A tryptophan and two nearby phenylalanines form an aromatic patch on this target, a PIN domain nuclease from Spirochaetia. Leucines and isoleucines extend the patch across a mostly helical site bordered by glutamates and lysines.

Target sequence: MILVDSSVWIDFFKGKENTIPLIELIENNTICINDLILAELLPSVVHKREKELVELLNSITKLDLVVNWNQITSMQILNLKNGINKVGIPDLIIAQNAIEHGVELFSIDNHFFLMEKIHGYKMYNTKN

Starting minibinder, 80 residues: QQEKEGKKEERKAMFRKLIEIAEAFIKIAEAAGNPRARQVFVLIRAAARFQLDEDDDDDDSDEAAKTLLRRLEIYIRRNQ

Predicted structure:
Amino acid sequence: MILVDSSVWIDFFKGKENTIPLIELIENNTICINDLILAELLPSVVHKREKELVELLNSITKLDLVVNWNQITSMQILNLKNGINKVGIPDLIIAQNAIEHGVELFSIDNHFFLMEKIHGYKMYNTKN
Amino acid sequence: QQEKEGKKEERKAMFRKLIEIAEAFIKIAEAAGNPRARQVFVLIRAAARFQLDEDDDDDDSDEAAKTLLRRLEIYIRRNQ
């Protein structure tokens, strides 16, 4: 299972070529989502009246999102200790969610690539 | 100026064509009972609709639009 964050979804809607692998992941039924990502995407999708896209997004396997705030704090302290700065709380929550469920993360945000080196999750690699 | 306007209309025509193709294949996927293919085409149609409705004119998206259209056509051929 691969957790696809909002940066990939948004760039796919913009027609960005590096997000085309999302099509293959949907075909293979290998994607998952969480309530944070849904909260980021659904307002504009509903506003644009894309009813079938709302249904698609709500049909994706949803990972249970439980925030462990002590862990979030520890993750940010470790980030700063390793020169990784200005990571937002939403990104920490997404990384924690991927760690907890043992899934790869598909994202375009460079912070996730930097954090991969020191935290217990792996980035999805588009080589395959 | 006129060249820039021509590129904008060409881009819009590509997205309209992409919507048409996607809508046709949504119906084909429904008739074939293939919900995964249907979801792919719904996603592609939504992306194309967002691009048509977008009020920021990102001319740099022309190559991305052409690539997405080409990818859709290849995907359709594989799934006949």

All structures and outcomes here come from computational prediction, and none was measured at the bench.

The starting binder lays its second helix across the target's Trp9, Phe12 and Phe13, and arginines on that helix form salt bridges with target Glu50 and Glu52. Its third helix runs along the target from Gly15 to Glu27. Each design is made from the current lead, the best design so far, and compared with it.

## Design 1: I26K/F50M

Binder Ile26, on the first helix, has no consistent partner, while binder Phe50, on the second, rests against the target's Phe13, Lys48, Glu50 and Leu53. With lysine and methionine in their places, the design comes out ahead in the prediction and becomes the current lead.

The new lysine forms a salt bridge with target Glu52, and the methionine keeps only target Phe13 and Lys48. Binder Arg36 loses a hydrogen bond to target Asn29. The added charge pair is a plausible benefit, but neither substitution can be credited alone.

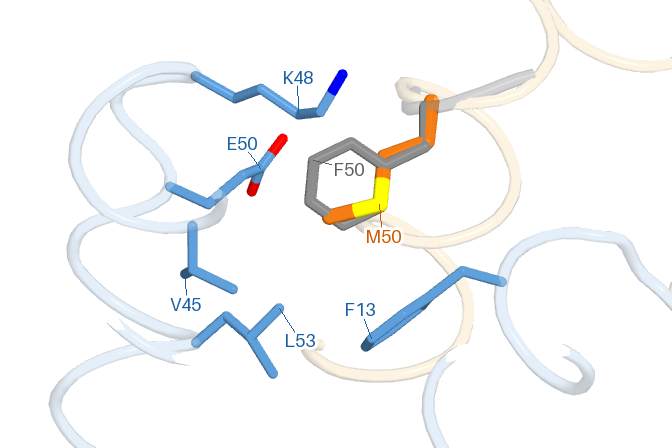
F50M beside target Phe13, Lys48, Glu50 and Leu53, with the old side chain in gray, the new one in orange and target residues in blue. Each close-up shows one of several predicted models, with close polar atoms joined by dashes; the description keeps to bonds found in a majority of the models.

## Design 2: M50E

Glutamate replaces binder Met50, which lies against target Phe13 and Lys48. The design ranks lower, so methionine stays.

The glutamate still touches Phe13 and gains a salt bridge to Lys48, but the binder's Asp60 and Ala64 lose target Lys16 and Gly15, respectively. Holding a carboxylate against an aromatic ring probably costs more in lost hydration than the salt bridge repays.

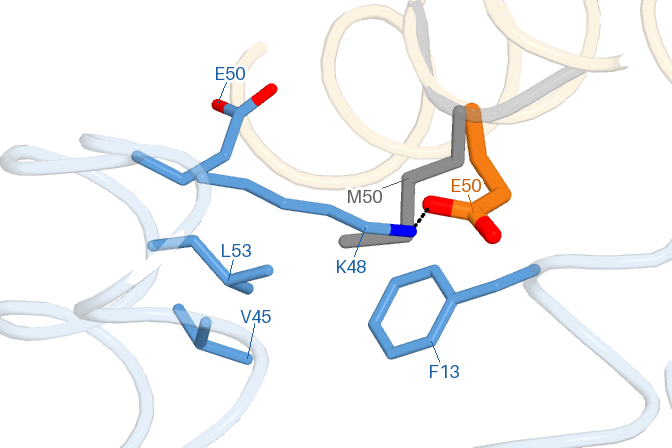
M50E with target Phe13, Lys48 and Leu53.

## Design 3: R36G

Binder Arg36, near the start of the second helix, leans on target Glu27 and Asn29. Replacing it with glycine gives a predicted gain, and the substitution is carried forward.

The glycine only grazes Glu27. Binder Tyr75 regains a hydrogen bond to that glutamate, while the binder's Gln39, Ile44 and Gln51 lose contacts with target Ser59, Ile23 and Lys14. Removing a bulky side chain may let the helices settle differently, although the contacts do not clearly explain the gain.

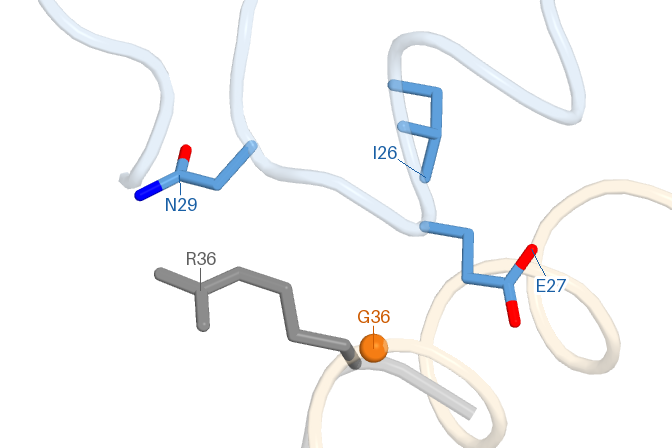
R36G near target Ile26, Glu27 and Asn29.

## Design 4: R71E

This substitution reverses the charge of binder Arg71, which lies over target Ile20 and Ile23 from the third helix. The design is predicted to bind better and takes over as the current lead.

The glutamate keeps only Ile20. Binder Thr67 now reaches that isoleucine too, and binder Gln51 recovers target Lys14, though binder Arg78 loses its salt bridge to target Glu24. The glutamate makes no salt bridge with the target, so the benefit may come from a shorter side chain letting its helix seat better.

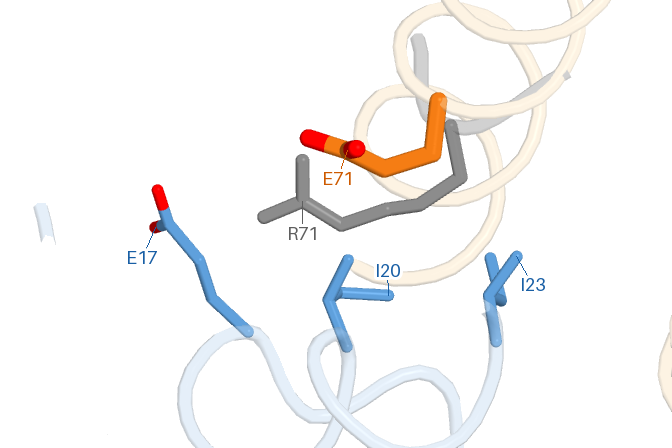
R71E with target Glu17, Ile20 and Ile23.

## Design 5: K26N/Y75H

Binder Lys26, paired with target Glu52, becomes asparagine. Binder Tyr75, which touches and hydrogen bonds to target Glu27, becomes histidine. Together they come out behind in the prediction, and neither is kept.

The asparagine finds no stable partner, and the histidine touches Glu27 without the hydrogen bond. Binder Asn79 supplies one instead, and binder Glu30 no longer sits near the like charge of target Glu52. The missing salt bridge is a reasonable suspect, but the smaller, more polar ring could also contribute.

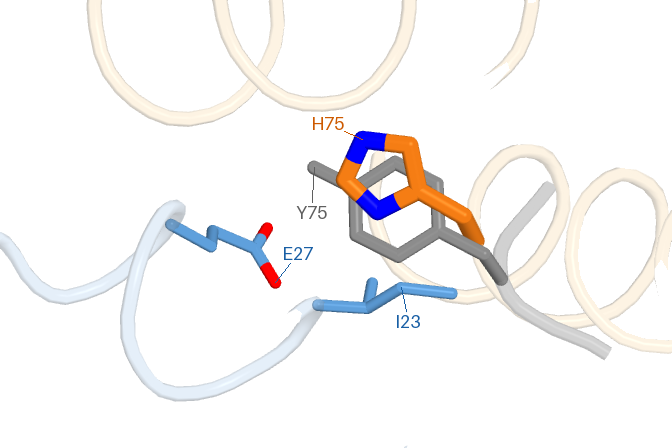
Y75H beside target Ile23 and Glu27.

## Design 6: Y75F

Here binder Tyr75 keeps its ring but loses the hydroxyl that bonds to target Glu27. The design ranks higher and becomes the current lead.

The phenylalanine stays against Glu27 and also reaches target Ile23, while binder Arg78 forms a salt bridge with Glu27. The likely advantage is a better division of labor, with a nonpolar ring covering the isoleucine and a cation serving the carboxylate.

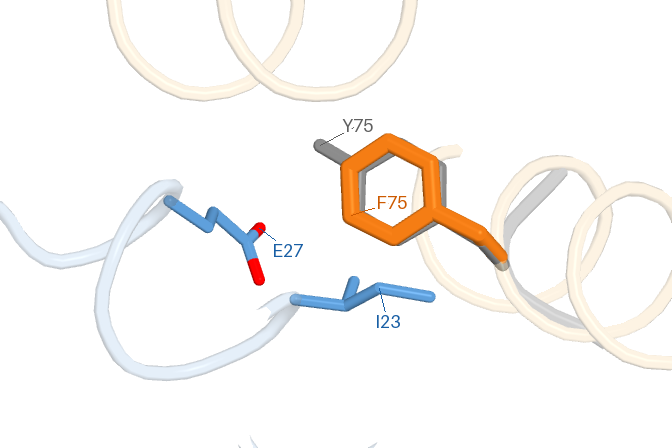
Y75F beside target Ile23 and Glu27.

## Design 7: V42I/R78K

Isoleucine replaces binder Val42, which touches target Glu52 and Leu56, and lysine replaces binder Arg78, the partner of target Glu27. The prediction is essentially unchanged, and the current lead stands.

Both new side chains keep the old partners, as one might expect of substitutions that preserve hydrophobicity and charge.

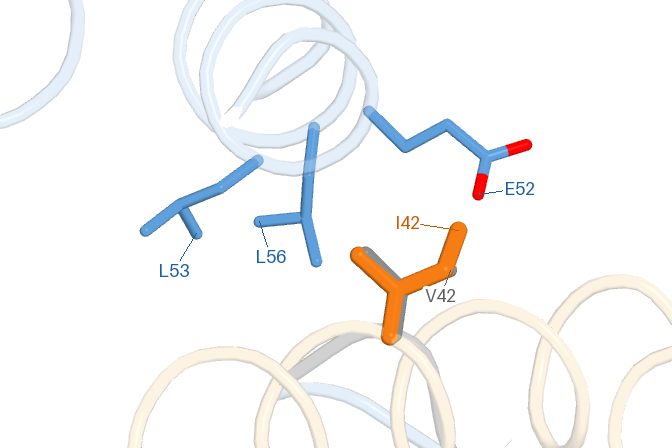
V42I with target Glu52, Leu53 and Leu56.

## Design 8: A47V

Binder Ala47 sets its methyl group against target Phe12 and Phe13. Valine here is a predicted loss and is not retained.

It touches the same two rings, but binder Leu43, one turn away, loses target Trp9 and Phe13. The branched side chain may prop the helix away from the aromatic patch.

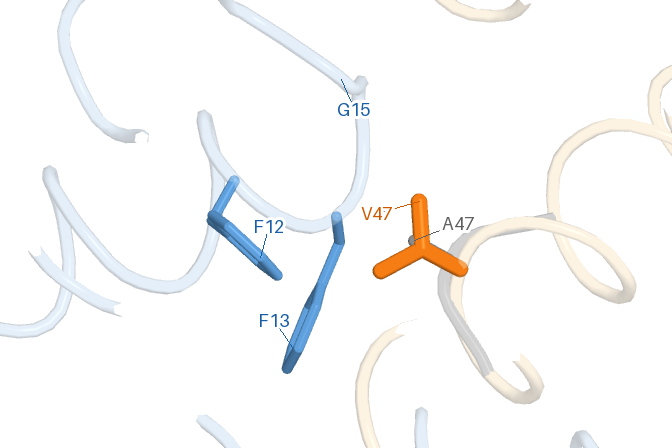
A47V against target Phe12, Phe13 and Gly15.

## Design 9: V42I

Binder Val42, against target Glu52 and Leu56, now changes to isoleucine on its own. The design ranks about level with the current lead, which keeps valine.

The larger side chain adds target Leu53, and binder Gln39 hydrogen bonds to target Ser59. There seems to be room for another carbon here, but little reward for it.

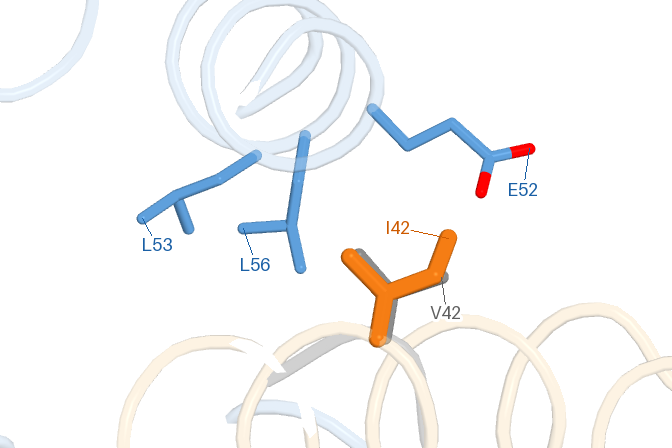
V42I among target Glu52, Leu53 and Leu56.

## Design 10: R78K

The only substitution is lysine for binder Arg78, which pairs with target Glu27. Predicted binding is about the same, and arginine stays.

The salt bridge survives, suggesting that either positive side chain will serve. Elsewhere, binder Lys26 sits less snugly on target Glu52, at no evident cost.

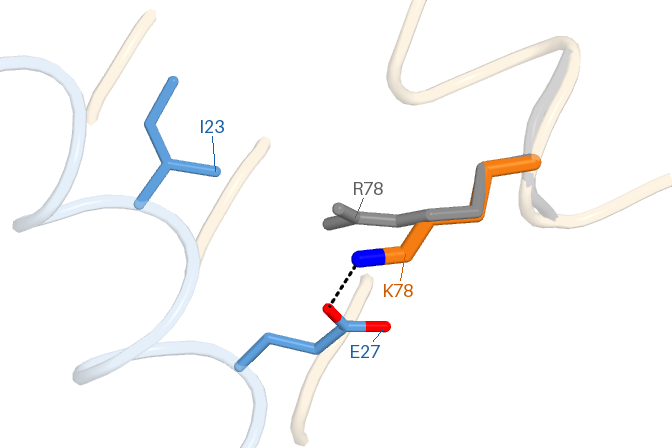
R78K near target Ile23 and Glu27.

## Design 11: T67L

Binder Thr67 rests on target Glu17 and Ile20. Leucine in its place brings neither a clear predicted gain nor a loss, and is not adopted.

It keeps both partners and adds target Lys16, while binder Leu68 slips off target Gly15. The two changes may simply offset each other.

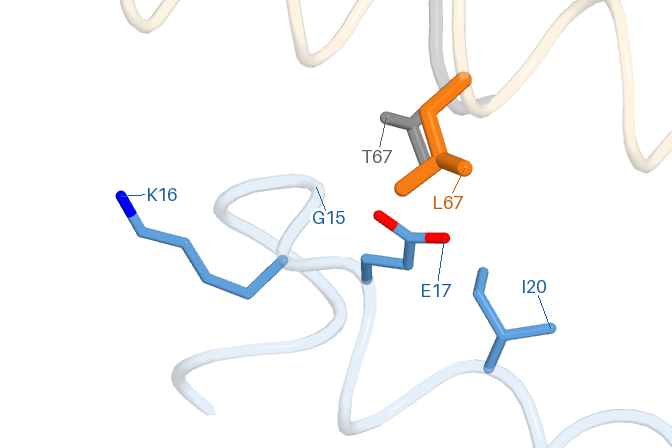
T67L with target Gly15, Lys16, Glu17 and Ile20.

## Design 12: T67L/L69Y

Leucine again replaces binder Thr67 over target Glu17 and Ile20, and tyrosine replaces binder Leu69, which has no regular contact with the target. The pair comes out roughly even in the prediction, leaving the current lead in place.

The contacts shift just as they do with T67L alone. The tyrosine does not engage the target, which probably explains why it adds nothing.

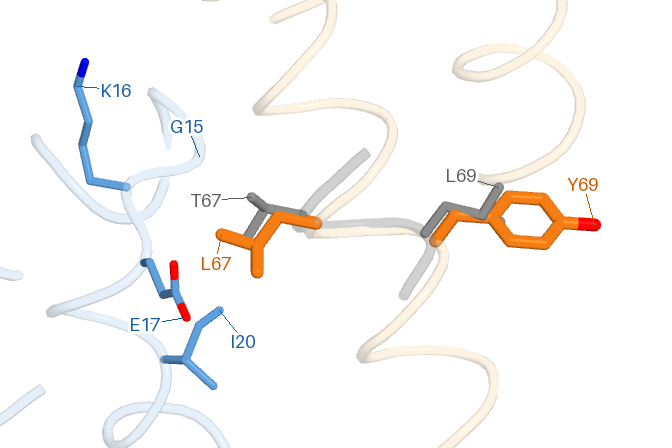
T67L/L69Y with target Gly15, Lys16, Glu17 and Ile20.

## Design 13: A47M

Binder Ala47, on target Phe12 and Phe13, becomes a long, flexible methionine. This design is expected to be a weaker binder and is set aside.

Both rings remain in contact, but the binder's third helix loses three interactions: Asp60 with target Lys16, Leu68 with target Gly15, and Arg70 with target Glu17. Even unbranched bulk seems to fit only at the expense of neighboring contacts.

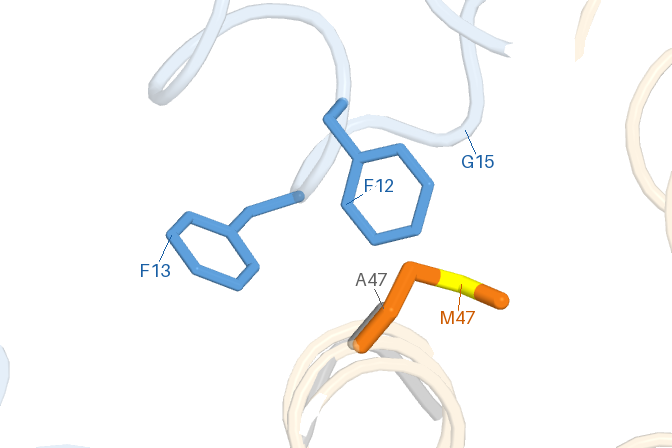
A47M against target Phe12, Phe13 and Gly15.

## Design 14: L43A

Binder Leu43 reaches into the hydrophobic patch to touch target Trp9, Phe12, Phe13 and Leu22. Trimming it to alanine leaves the ranking about where it was, and the current lead keeps leucine.

The alanine touches only Phe12, and binder Ala47 loses that same ring. The contacts do not explain why giving up so much packing costs so little.

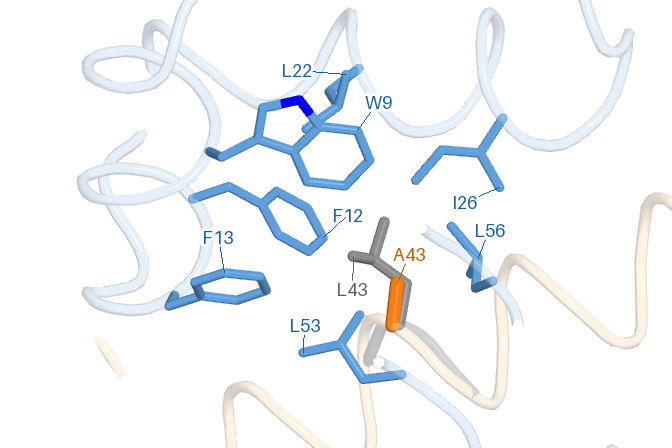
L43A among target Trp9, Phe12, Phe13 and Leu22.

## Design 15: D60Q/L68R

Glutamine replaces binder Asp60, which forms a salt bridge with target Lys16, and arginine replaces binder Leu68, which covers target Gly15. The design is predicted to bind worse, and both substitutions are dropped.

The glutamine has no lasting contact. The arginine lies against target Phe12 and hydrogen bonds to its backbone, while binder Leu43 loses target Trp9. Either the broken salt bridge or a new charge beside the aromatic patch could be responsible.

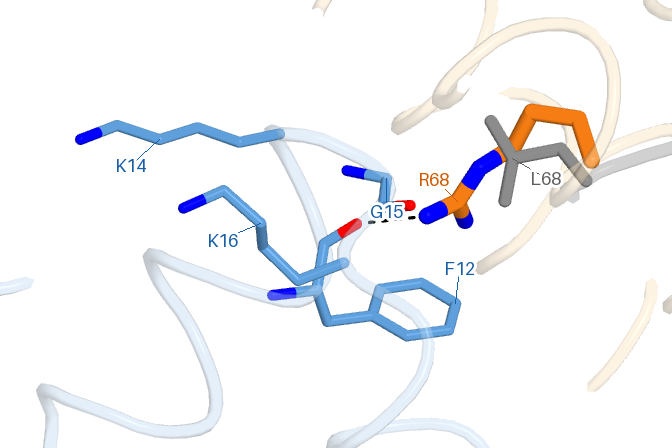
L68R with target Phe12, Lys14, Gly15 and Lys16.

## Design 16: A47F/D60G

Binder Ala47, against target Phe12 and Phe13, becomes phenylalanine, and binder Asp60, paired with target Lys16, becomes glycine. The result ranks below the current lead and goes no further.

The new ring touches target Phe13 and Gly15 but misses Phe12, and the salt bridge disappears. Along the third helix, binder Ala64 and Thr67 lose contacts while binder Leu68 gains some. Crowding is plausible, but the glycine also removes a charge and may loosen its helix, so the causes cannot be separated.

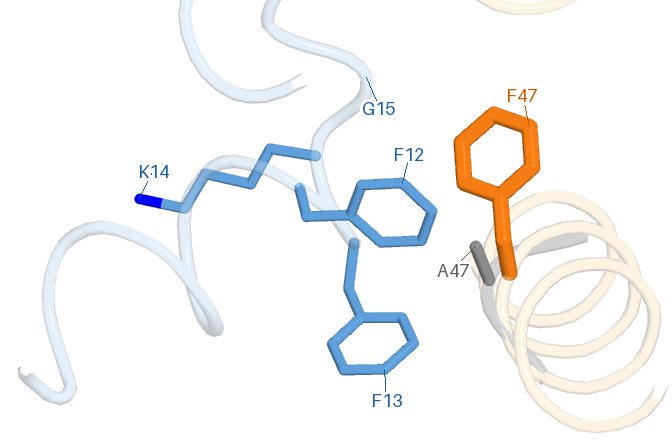
A47F beside target Phe12, Phe13, Lys14 and Gly15.

## Design 17: A47L

Leucine takes the place of binder Ala47 over target Phe12 and Phe13. The predicted loss is large, and alanine stays.

The leucine touches both rings, but binder Leu43 loses target Trp9 and binder Arg70 loses its salt bridge to target Glu17. This again suggests a space too tight for a large side chain, although the contacts do not show why leucine fares so much worse than valine or methionine.

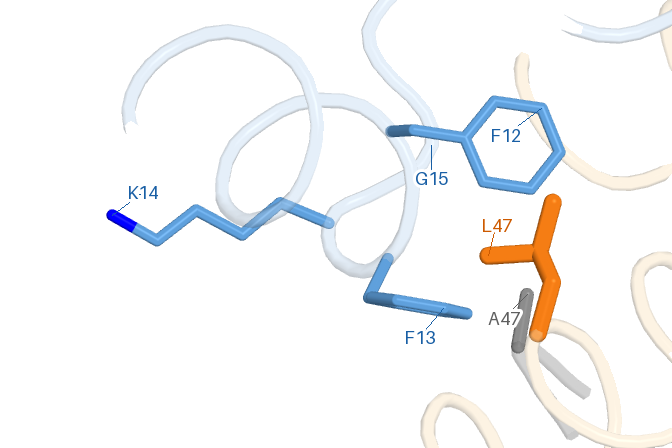
A47L beside target Phe12, Phe13, Lys14 and Gly15.

## Design 18: V40Y

Binder Val40, which sits against target Ile23 and Glu27, becomes tyrosine. The design comes out far behind in the prediction and is discarded.

The tyrosine keeps only Ile23. Further along the helix, binder Leu43 trades target Trp9 and Leu22 for target Ile26, and binder Ala47 loses target Phe12. The ring is probably too large for this spot and displaces the second helix.

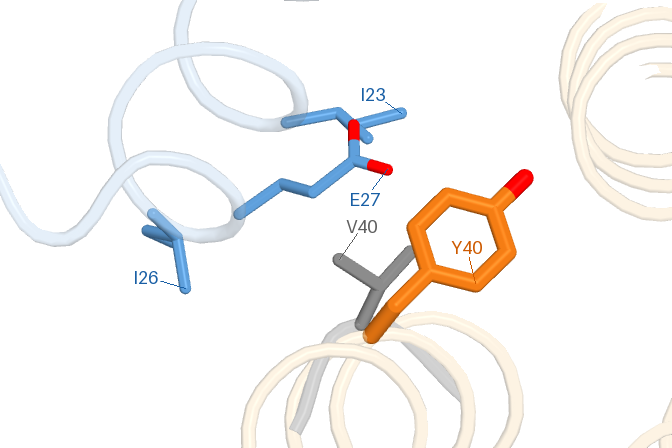
V40Y with target Ile23, Ile26 and Glu27.

## Design 19: L43E

Glutamate replaces binder Leu43 amid target Trp9, Phe12, Phe13 and Leu22. This design is predicted to bind far worse, so the current lead is unchanged.

The prediction cannot place the binder reliably, leaving no new contacts to interpret. Since alanine is tolerated here, lost packing alone is an unlikely cause. The more probable one is the cost of burying a charge among nonpolar side chains.

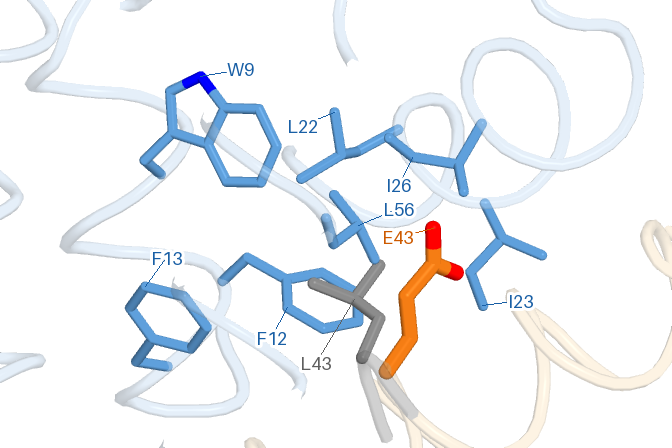
L43E laid onto the earlier design's pose, among target Trp9, Phe12, Phe13 and Leu22.

## The overall best design

Design 6 is the best of the run, carrying I26K/R36G/F50M/R71E/Y75F. It ranks far higher than the starting binder, and its interface is predicted with confidence.

Final sequence: QQEKEGKKEERKAMFRKLIEIAEAFKKIAEAAGNPGARQVFVLIRAAARMQLDEDDDDDDSDEAAKTLLRELEIFIRRNQ

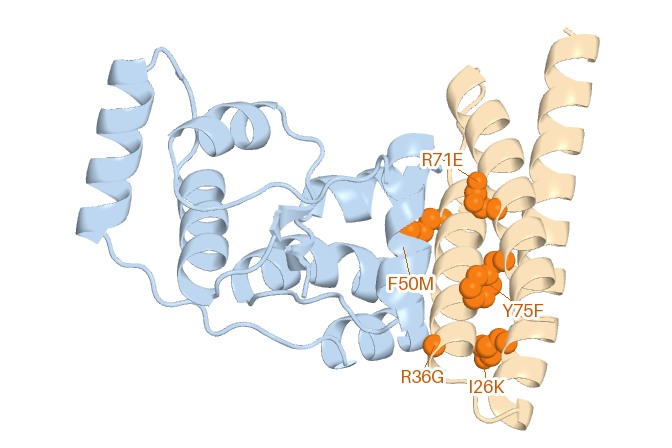
The whole final complex, with the target in pale blue, the binder in pale orange and side chains that differ from the start as orange spheres.

## What this target wants from a binder

The predictions favor a compact, nonpolar face on the binder's second helix, laid over target Phe12 and Phe13. Binder position 47 does best as alanine, with every larger residue tried ranking lower. Position 43 accepts leucine or alanine but strongly disfavors glutamate. Position 40 much prefers valine to tyrosine, position 42 takes valine or isoleucine, and position 50 prefers methionine to glutamate.

On the binder's third helix, the predictions favor phenylalanine over tyrosine at position 75, against target Ile23, and glutamate over arginine at position 71, beside target Ile20. Glycine likewise outranks arginine at binder position 36.

Around this core, the favored design matches the target's charges. Binder Lys26, Arg38 and Arg45 meet target Glu52, binder Arg49 meets target Glu50, and binder Asp60 and Arg70 meet target Lys16 and Glu17. Either arginine or lysine at binder position 78 serves target Glu27. Most of these pairs are not tested in isolation, so their individual worth is uncertain. What the predictions most clearly discourage is added bulk at binder positions 40 and 47, and a negative charge against the aromatic patch at positions 43 and 50.